Side-chain changes in a nanobody against the ribonuclease VapC

The target is the ribonuclease VapC from Acidobacteriota, possibly a single domain of it: MSVGRKPSVSSPVVLDTSAIVALLDEEPGADLVRSVIFNAAISAVTLAEAYSILSKRGQDGIAALSEIRFAIEHVIPFTEDQAETAGALRGPTKHAGLSLGDRACIALAIALGVELYTADRIWATLNLPCTIKLIR

The starting binder is a 120-residue nanobody: QVQLQESGGGLVQPGGSLRLSCAASGSISRFNSLGWYRQDPGKGRELVALITREGRALYAGSVKGRFTISRDNAKNTVYLEMSSLKPEDTAVYYCNANRANRELTIEQFWGQGTQVTVSS

Backbone model:
Amino acid sequence: MSVGRKPSVSSPVVLDTSAIVALLDEEPGADLVRSVIFNAAISAVTLAEAYSILSKRGQDGIAALSEIRFAIEHVIPFTEDQAETAGALRGPTKHAGLSLGDRACIALAIALGVELYTADRIWATLNLPCTIKLIR
Amino acid sequence: QVQLQESGGGLVQPGGSLRLSCAASGSISRFNSLGWYRQDPGKGRELVALITREGRALYAGSVKGRFTISRDNAKNTVYLEMSSLKPEDTAVYYCNANRANRELTIEQFWGQGTQVTVSS
């Protein structure tokens, strides 16, 4: 899939795995992700999750992700400060089943002070200290 | 409590350049991110640029390629180098420092703002 290069008019944002998959699979919300992807950051943990999911689809999945990887300017390392935040997020998010990878994504958005785009509606219900933007 | 003070704003012609500085009263090395926001009259503040503790800079699409954020931890100062300025860049510019702690409390510190006016 080709993302195309468009100027973004939005501030930098963080994308989670569901937003990336939505773009790749042309799900509802894909157009919104496309509009911000050139100004997006993702956690390195999010990238690992995306590759893990798409590797199960064989080379077509990997190729598709590789194309949008060029559009994503910033892959941010998972740092010790982010690890502390991700750990602290376990309690408030355990009932919703958020994985360590999900909490790493949230920790990045918190660390940067930017909005987090996701397709997962449950994240908006969790009273997280970052702004959750639902893509659909 | 850290205090932030911006300087370097002013009036400049389109195509011109300015350098904004933000001096902190304490160490900036402890913040997760430092940034510059701007505000048009009657609107909320919008993120212009941020820089992580590790030195990675992120920019709003409208300023990519024209603005550069940097930090000098030894001087506890954050800079915004602005070039190829346009009338649309006219705003009050605010310095921001952001720190999340283990209790999931986000501490934000803001400067008083400095006016940038781009006018022919």

The site includes a target strand carrying His74 and Ile76, nearby loop residues such as Pro12 and Asn39, and a helical surface bearing Asp81, Ala88, Leu89, Ile110, Ala111 and Leu112. The nanobody meets it with its three binding loops, CDR1, CDR2 and CDR3, and part of its framework. Residues are numbered sequentially along each chain, without an antibody numbering scheme.

None of these binders has been made or tested, and every structure and binding effect is a prediction. Each design is built from and compared with the reference, the best design so far, which at first is the starting nanobody.

Q: Changing binder Leu58 to Ala and Arg102 to Asn together would impair recognition of the target. True?

A: True; recognition is predicted to be greatly impaired, and the reference stays. Leu58, in CDR2, rests against target Pro12 and His74, while Arg102, in CDR3, only grazes target Glu84 and Ala88. The variant has no reliable modelled placement, so its contacts cannot be read. Losing leucine's nonpolar bulk is a plausible cause, but this design cannot separate the two changes.

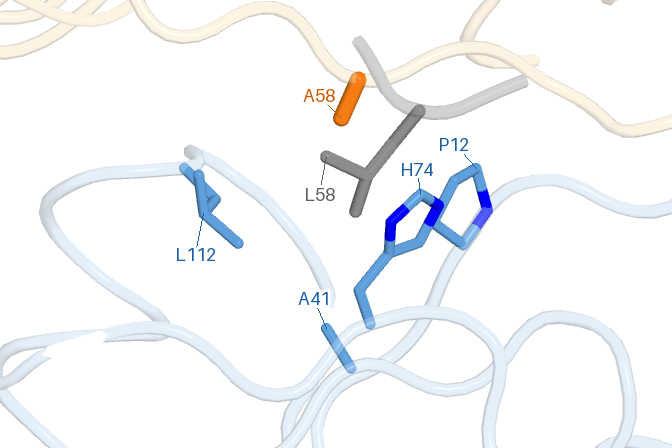
Binder Leu58 to Ala near target Pro12, Ala41, His74 and Leu112, with the old side chain gray, the new one orange and target residues blue. Throughout, dashed lines are the polar contacts of just the one model drawn; the description keeps to bonds found in a majority of the models.

Q: Is binder Leu58 to Val, on its own, harmful or helpful to the complex?

A: Very harmful, by prediction, so it is dropped. Again no dependable binding arrangement emerges. Valine is nonpolar too, but it is shorter and branches next to the backbone, so it may fail to reach target Pro12 and His74. A change at position 58 alone is enough to upset the modelled complex.

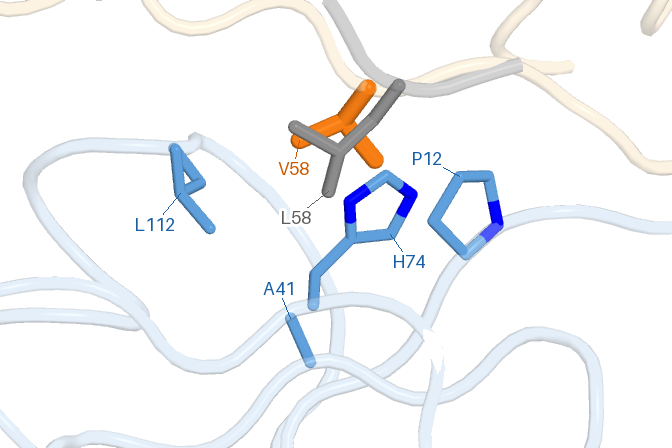
Binder Leu58 to Val beside target Pro12, Ala41, His74 and Leu112.

Q: Could you help me understand how binder Leu58 to Phe affects recognition?

A: Predicted recognition suffers badly, and Leu58 stays. The model cannot settle on a position for this binder either. Phenylalanine offers more nonpolar surface, but its rigid, flat ring may not fit where leucine meets target Pro12 and His74. With smaller and larger residues both faring poorly, shape seems to matter as well as hydrophobicity.

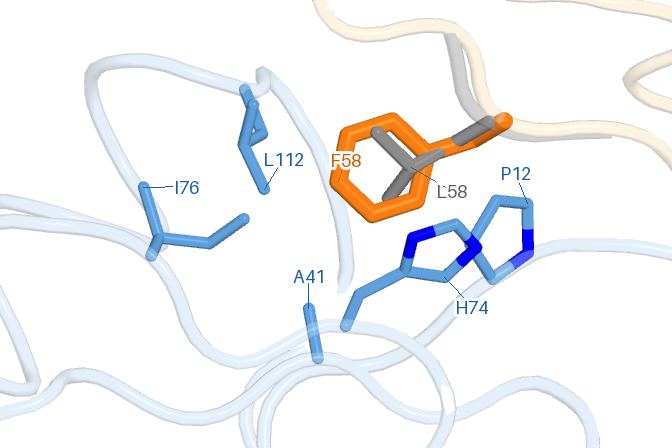
Binder Leu58 to Phe among target Pro12, Ala41, His74, Ile76 and Leu112.

Q: Changing binder Ser33 to Ile would impair recognition. True?

A: True; the computed loss is large, and the change is discarded. Ser33, in CDR1, hydrogen-bonds to the backbone of target Ala111 and lies against Leu112. Isoleucine has no hydroxyl and needs more room. Either could account for the result, though the variant's placement is too uncertain to tell.

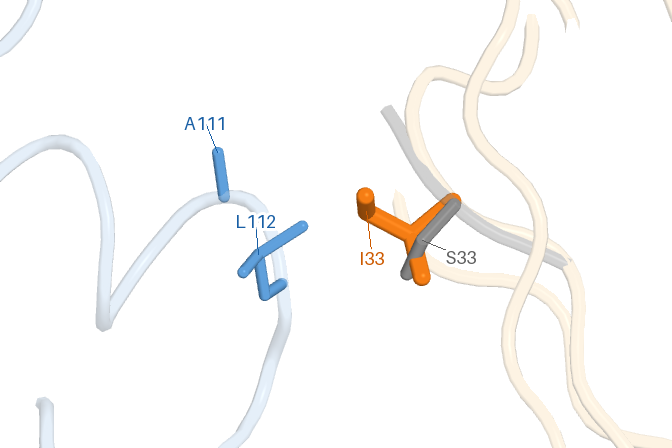
Binder Ser33 to Ile near target Ala111 and Leu112, with the variant laid onto the reference pose.

Q: Is binder Arg56 to Ala harmful or helpful?

A: Neither; it is predicted to be roughly neutral, and the reference is unchanged. Arg56, in CDR2, leans on target Ile76 without forming a salt bridge. Alanine only brushes His74 and Ile76, but neighbouring binder Ala57 gains a backbone hydrogen bond to target His74. That bond may offset the lost packing, and the positive charge appears dispensable.

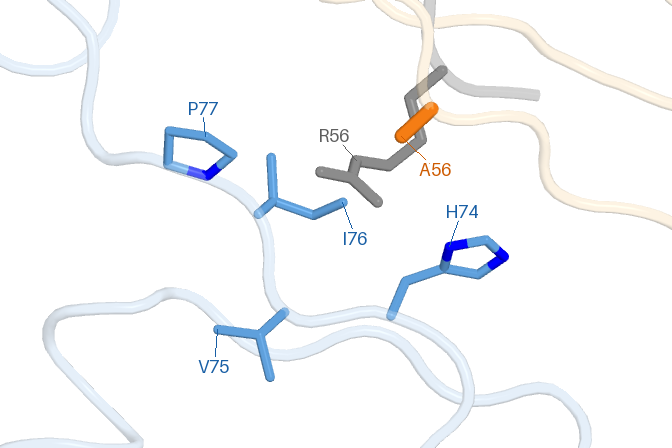
Binder Arg56 to Ala beside target His74, Val75, Ile76 and Pro77.

Q: What does binder Arg53 to Leu do to recognition of the target?

A: Predicted recognition looks essentially the same, and Arg53 is retained. This CDR2 arginine forms a salt bridge with target Asp81, whereas leucine makes only glancing contact. The bridge evidently adds little here, perhaps because pairing two charges barely repays the cost of drawing them out of water.

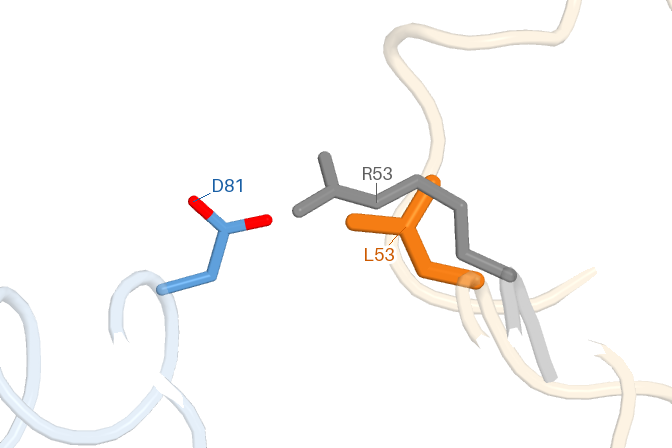
Binder Arg53 to Leu opposite target Asp81.

Q: Changing binder Leu50 to Ile would impair recognition. True?

A: Not true; recognition is expected to improve, and this design becomes the reference. Both side chains at this CDR2 position sit against target Leu112, a natural partner for a nonpolar residue. Nearby, binder Glu54 gains contact with target Thr79. Moving the branch point closer to the backbone may adjust how the loop sits, but the contacts do not fully explain the gain.

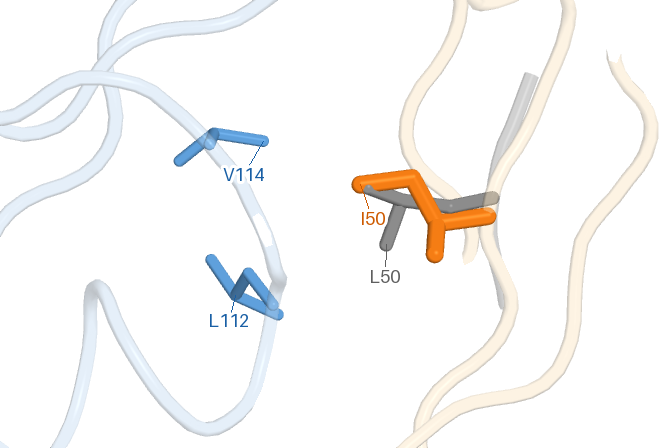
Binder Leu50 to Ile next to target Leu112 and Val114.

Q: With Ile50 in place, is binder Arg56 to Ile harmful or helpful?

A: Helpful, the prediction says, and Ile56 joins the reference. Arginine packs only against target Ile76, while isoleucine covers His74, Ile76 and Pro77. The backbone hydrogen bond from binder Ala57 to target His74 also appears. Alanine at 56 allows that same bond without an overall gain, which suggests that the benefit comes from combining it with broader nonpolar packing.

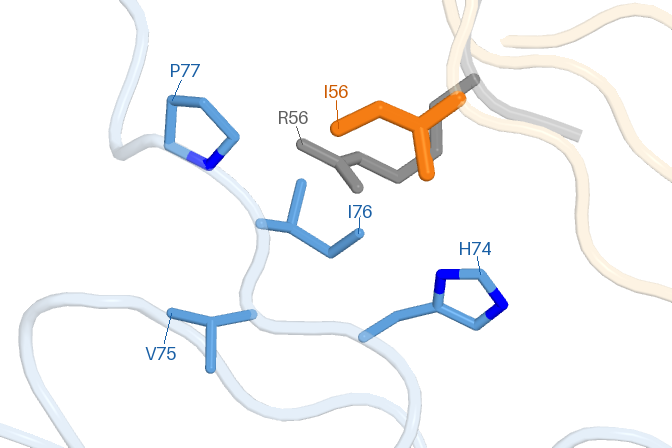
Binder Arg56 to Ile against target His74, Val75, Ile76 and Pro77.

Q: I wonder how binder Leu58 to Tyr affects recognition in this reference.

A: Recognition suffers heavily in the model, so leucine remains. Leu58 now touches target Leu112 as well as Pro12 and His74, and the tyrosine variant finds no convincing way to dock. As with phenylalanine, the ring is probably a poor match for this space, and a hydroxyl does not make up for it.

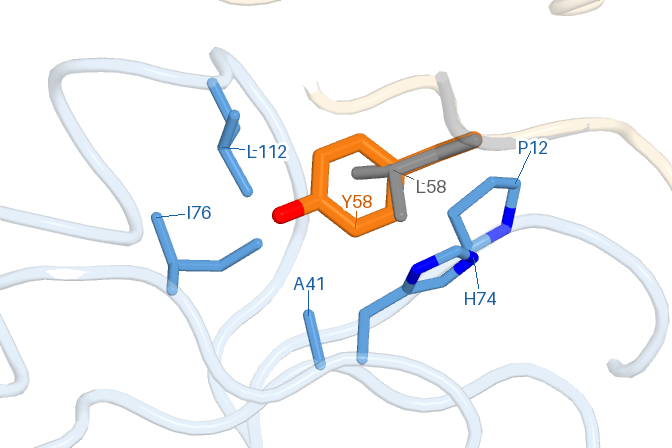
Binder Leu58 to Tyr, laid onto the reference pose, among target Pro12, Ala41, His74, Ile76 and Leu112.

Q: Changing binder Asn98 to Arg would impair recognition. True?

A: Not true; predicted recognition improves, and Arg98 is carried forward. Asn98, in CDR3, hydrogen-bonds to the backbone of target Ile110 and Ala111. Arginine keeps the Ile110 bond, gives up the Ala111 bond and packs against Gly113. Here a target helix gives way to a loop. Such places often expose carbonyl oxygens, which may suit arginine's positive, hydrogen-donating tip.

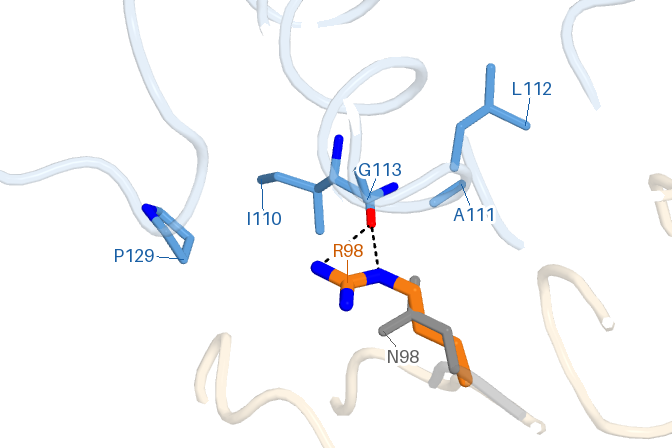
Binder Asn98 to Arg near target Ile110, Ala111, Leu112, Gly113 and Pro129.

Q: Is binder Arg98 to Lys harmful or helpful?

A: Harmful, as computed, so arginine stays. Lysine still lies against target Gly113 but loses the hydrogen bond to the Ile110 backbone. Binder Ile106 gains packing on target Ile110, which is not enough to compensate. Positive charge alone therefore seems insufficient, and the reach and shape of arginine's flat guanidinium group probably matter.

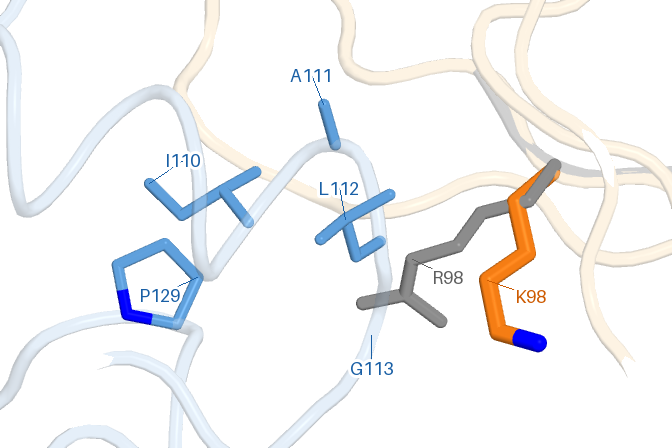
Binder Arg98 to Lys near target Ile110, Ala111, Leu112, Gly113 and Pro129.

Q: How do binder Ala57 to Gln and Leu104 to His, made together, affect recognition?

A: Predicted recognition suffers greatly, and neither change is kept. Gln57 preserves the backbone hydrogen bond to target His74. In CDR3, Leu104 packs against target Ala88 and Leu89; histidine keeps Ala88, hydrogen-bonds to its backbone and touches Pro92, but leaves Leu89. Elsewhere, binder Ile106 gains contact with target Ile110, and binder Asn32 loses a hydrogen bond that the reference makes to target Asp81. A polar ring may be a poor substitute on this nonpolar patch, but neither change can be blamed alone.

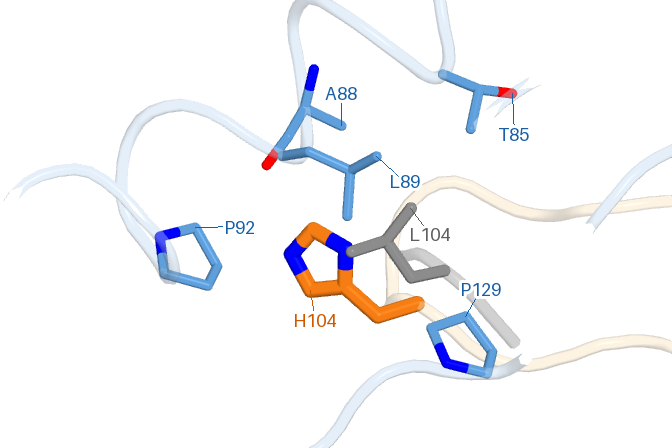
Binder Leu104 to His beside target Thr85, Ala88, Leu89, Pro92 and Pro129.

Q: Changing binder Asn32 to Thr and Thr105 to Pro together would impair recognition. True?

A: Not true; recognition is predicted to improve, and both changes enter the reference. In CDR1, Thr32 keeps asparagine's hydrogen bond to target Asp81 and its contact with Ala111, and adds packing against Asp81. In CDR3, Thr105 has no steady target contact, and proline only skims target Pro129.

The surroundings shift too. Binder Ala100, Arg102 and Leu104 gain packing on target Asp81, Glu84 and Pro129, respectively, while binder Arg53, Ile56 and Leu58 lose packing on target Asp81, Pro77 and Leu112. Proline restricts the backbone and may hold CDR3 in a useful shape, but the credit cannot be divided between the changes.

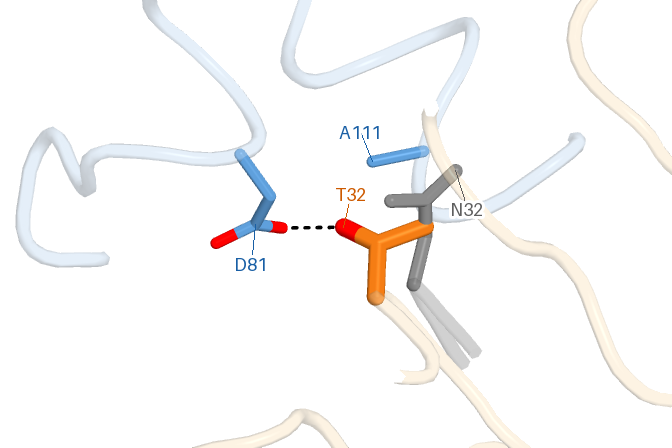
Binder Asn32 to Thr next to target Asp81 and Ala111.

Q: In this reference, is binder Ile56 to Arg harmful or helpful?

A: Strongly harmful in the prediction, and Ile56 stays. Isoleucine packs on target His74 and Ile76, whereas restoring arginine leaves the binder without a trustworthy placement. This supports a compact nonpolar residue here. Yet the starting binder accommodates Arg56, so its cost appears to depend on the other changes, in a way the contacts do not explain.

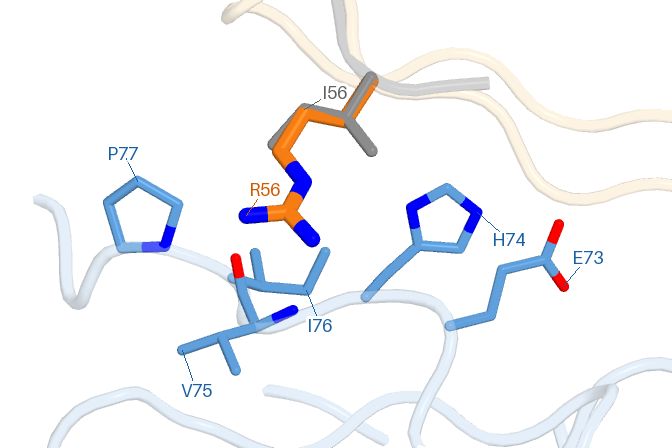
Binder Ile56 to Arg, laid onto the reference pose, near target Glu73, His74, Val75, Ile76 and Pro77.

Q: Could you explain the effect of binder Leu104 to Val on recognition?

A: Recognition is expected to suffer, and the reference stands. Leu104 spans target Ala88, Leu89 and Pro129, while valine keeps no steady contact with the target. Binder Arg98 regains a hydrogen bond to the target Ile110 backbone, absent from the current reference, and binder Pro105 settles against target Pro129, but these do not cover the loss. Valine is probably too short to reach the patch.

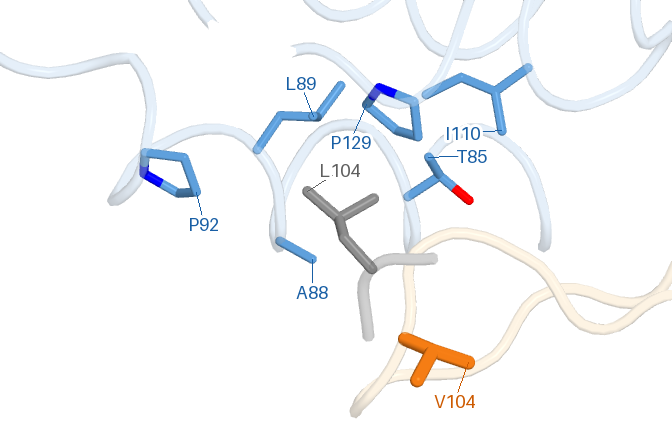
Binder Leu104 to Val near target Thr85, Ala88, Leu89, Pro92, Ile110 and Pro129.

The best design overall carries Asn32 to Thr, Leu50 to Ile, Arg56 to Ile, Asn98 to Arg and Thr105 to Pro. It is predicted to be far better than the start, with a confidently modelled interface.

Its sequence is: QVQLQESGGGLVQPGGSLRLSCAASGSISRFTSLGWYRQDPGKGRELVAIITREGIALYAGSVKGRFTISRDNAKNTVYLEMSSLKPEDTAVYYCNARRANRELPIEQFWGQGTQVTVSS

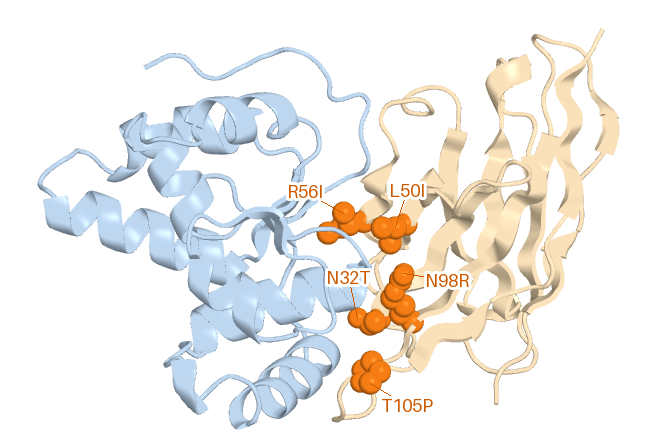
The whole final complex, with the target pale blue, the binder pale orange and the side chains that differ from the start as orange spheres.

For this target, the predictions favor well-fitted aliphatic side chains: binder Leu58 against target Pro12 and His74, Ile56 against His74 and Ile76, Ile50 against Leu112, and Leu104 across Ala88, Leu89 and Pro129. They also favor a small hydroxyl-bearing residue at binder position 33, bonding to the target Ala111 backbone, and arginine at 98, which in the final model packs on target Leu112 and Gly113. Binder Thr32 and Pro105 are supported as a pair.

Binder Lys64 bonds to target Phe38, Asn39 and Glu73, and the binder Tyr59 backbone to Asn39, in both the first and final models, although neither position is varied. The salt bridge from binder Arg53 to target Asp81 looks optional. The predictions advise against smaller or aromatic residues at 58, isoleucine at 33, lysine at 98, valine at 104, the pairing of Gln57 with His104, and a return to arginine at 56.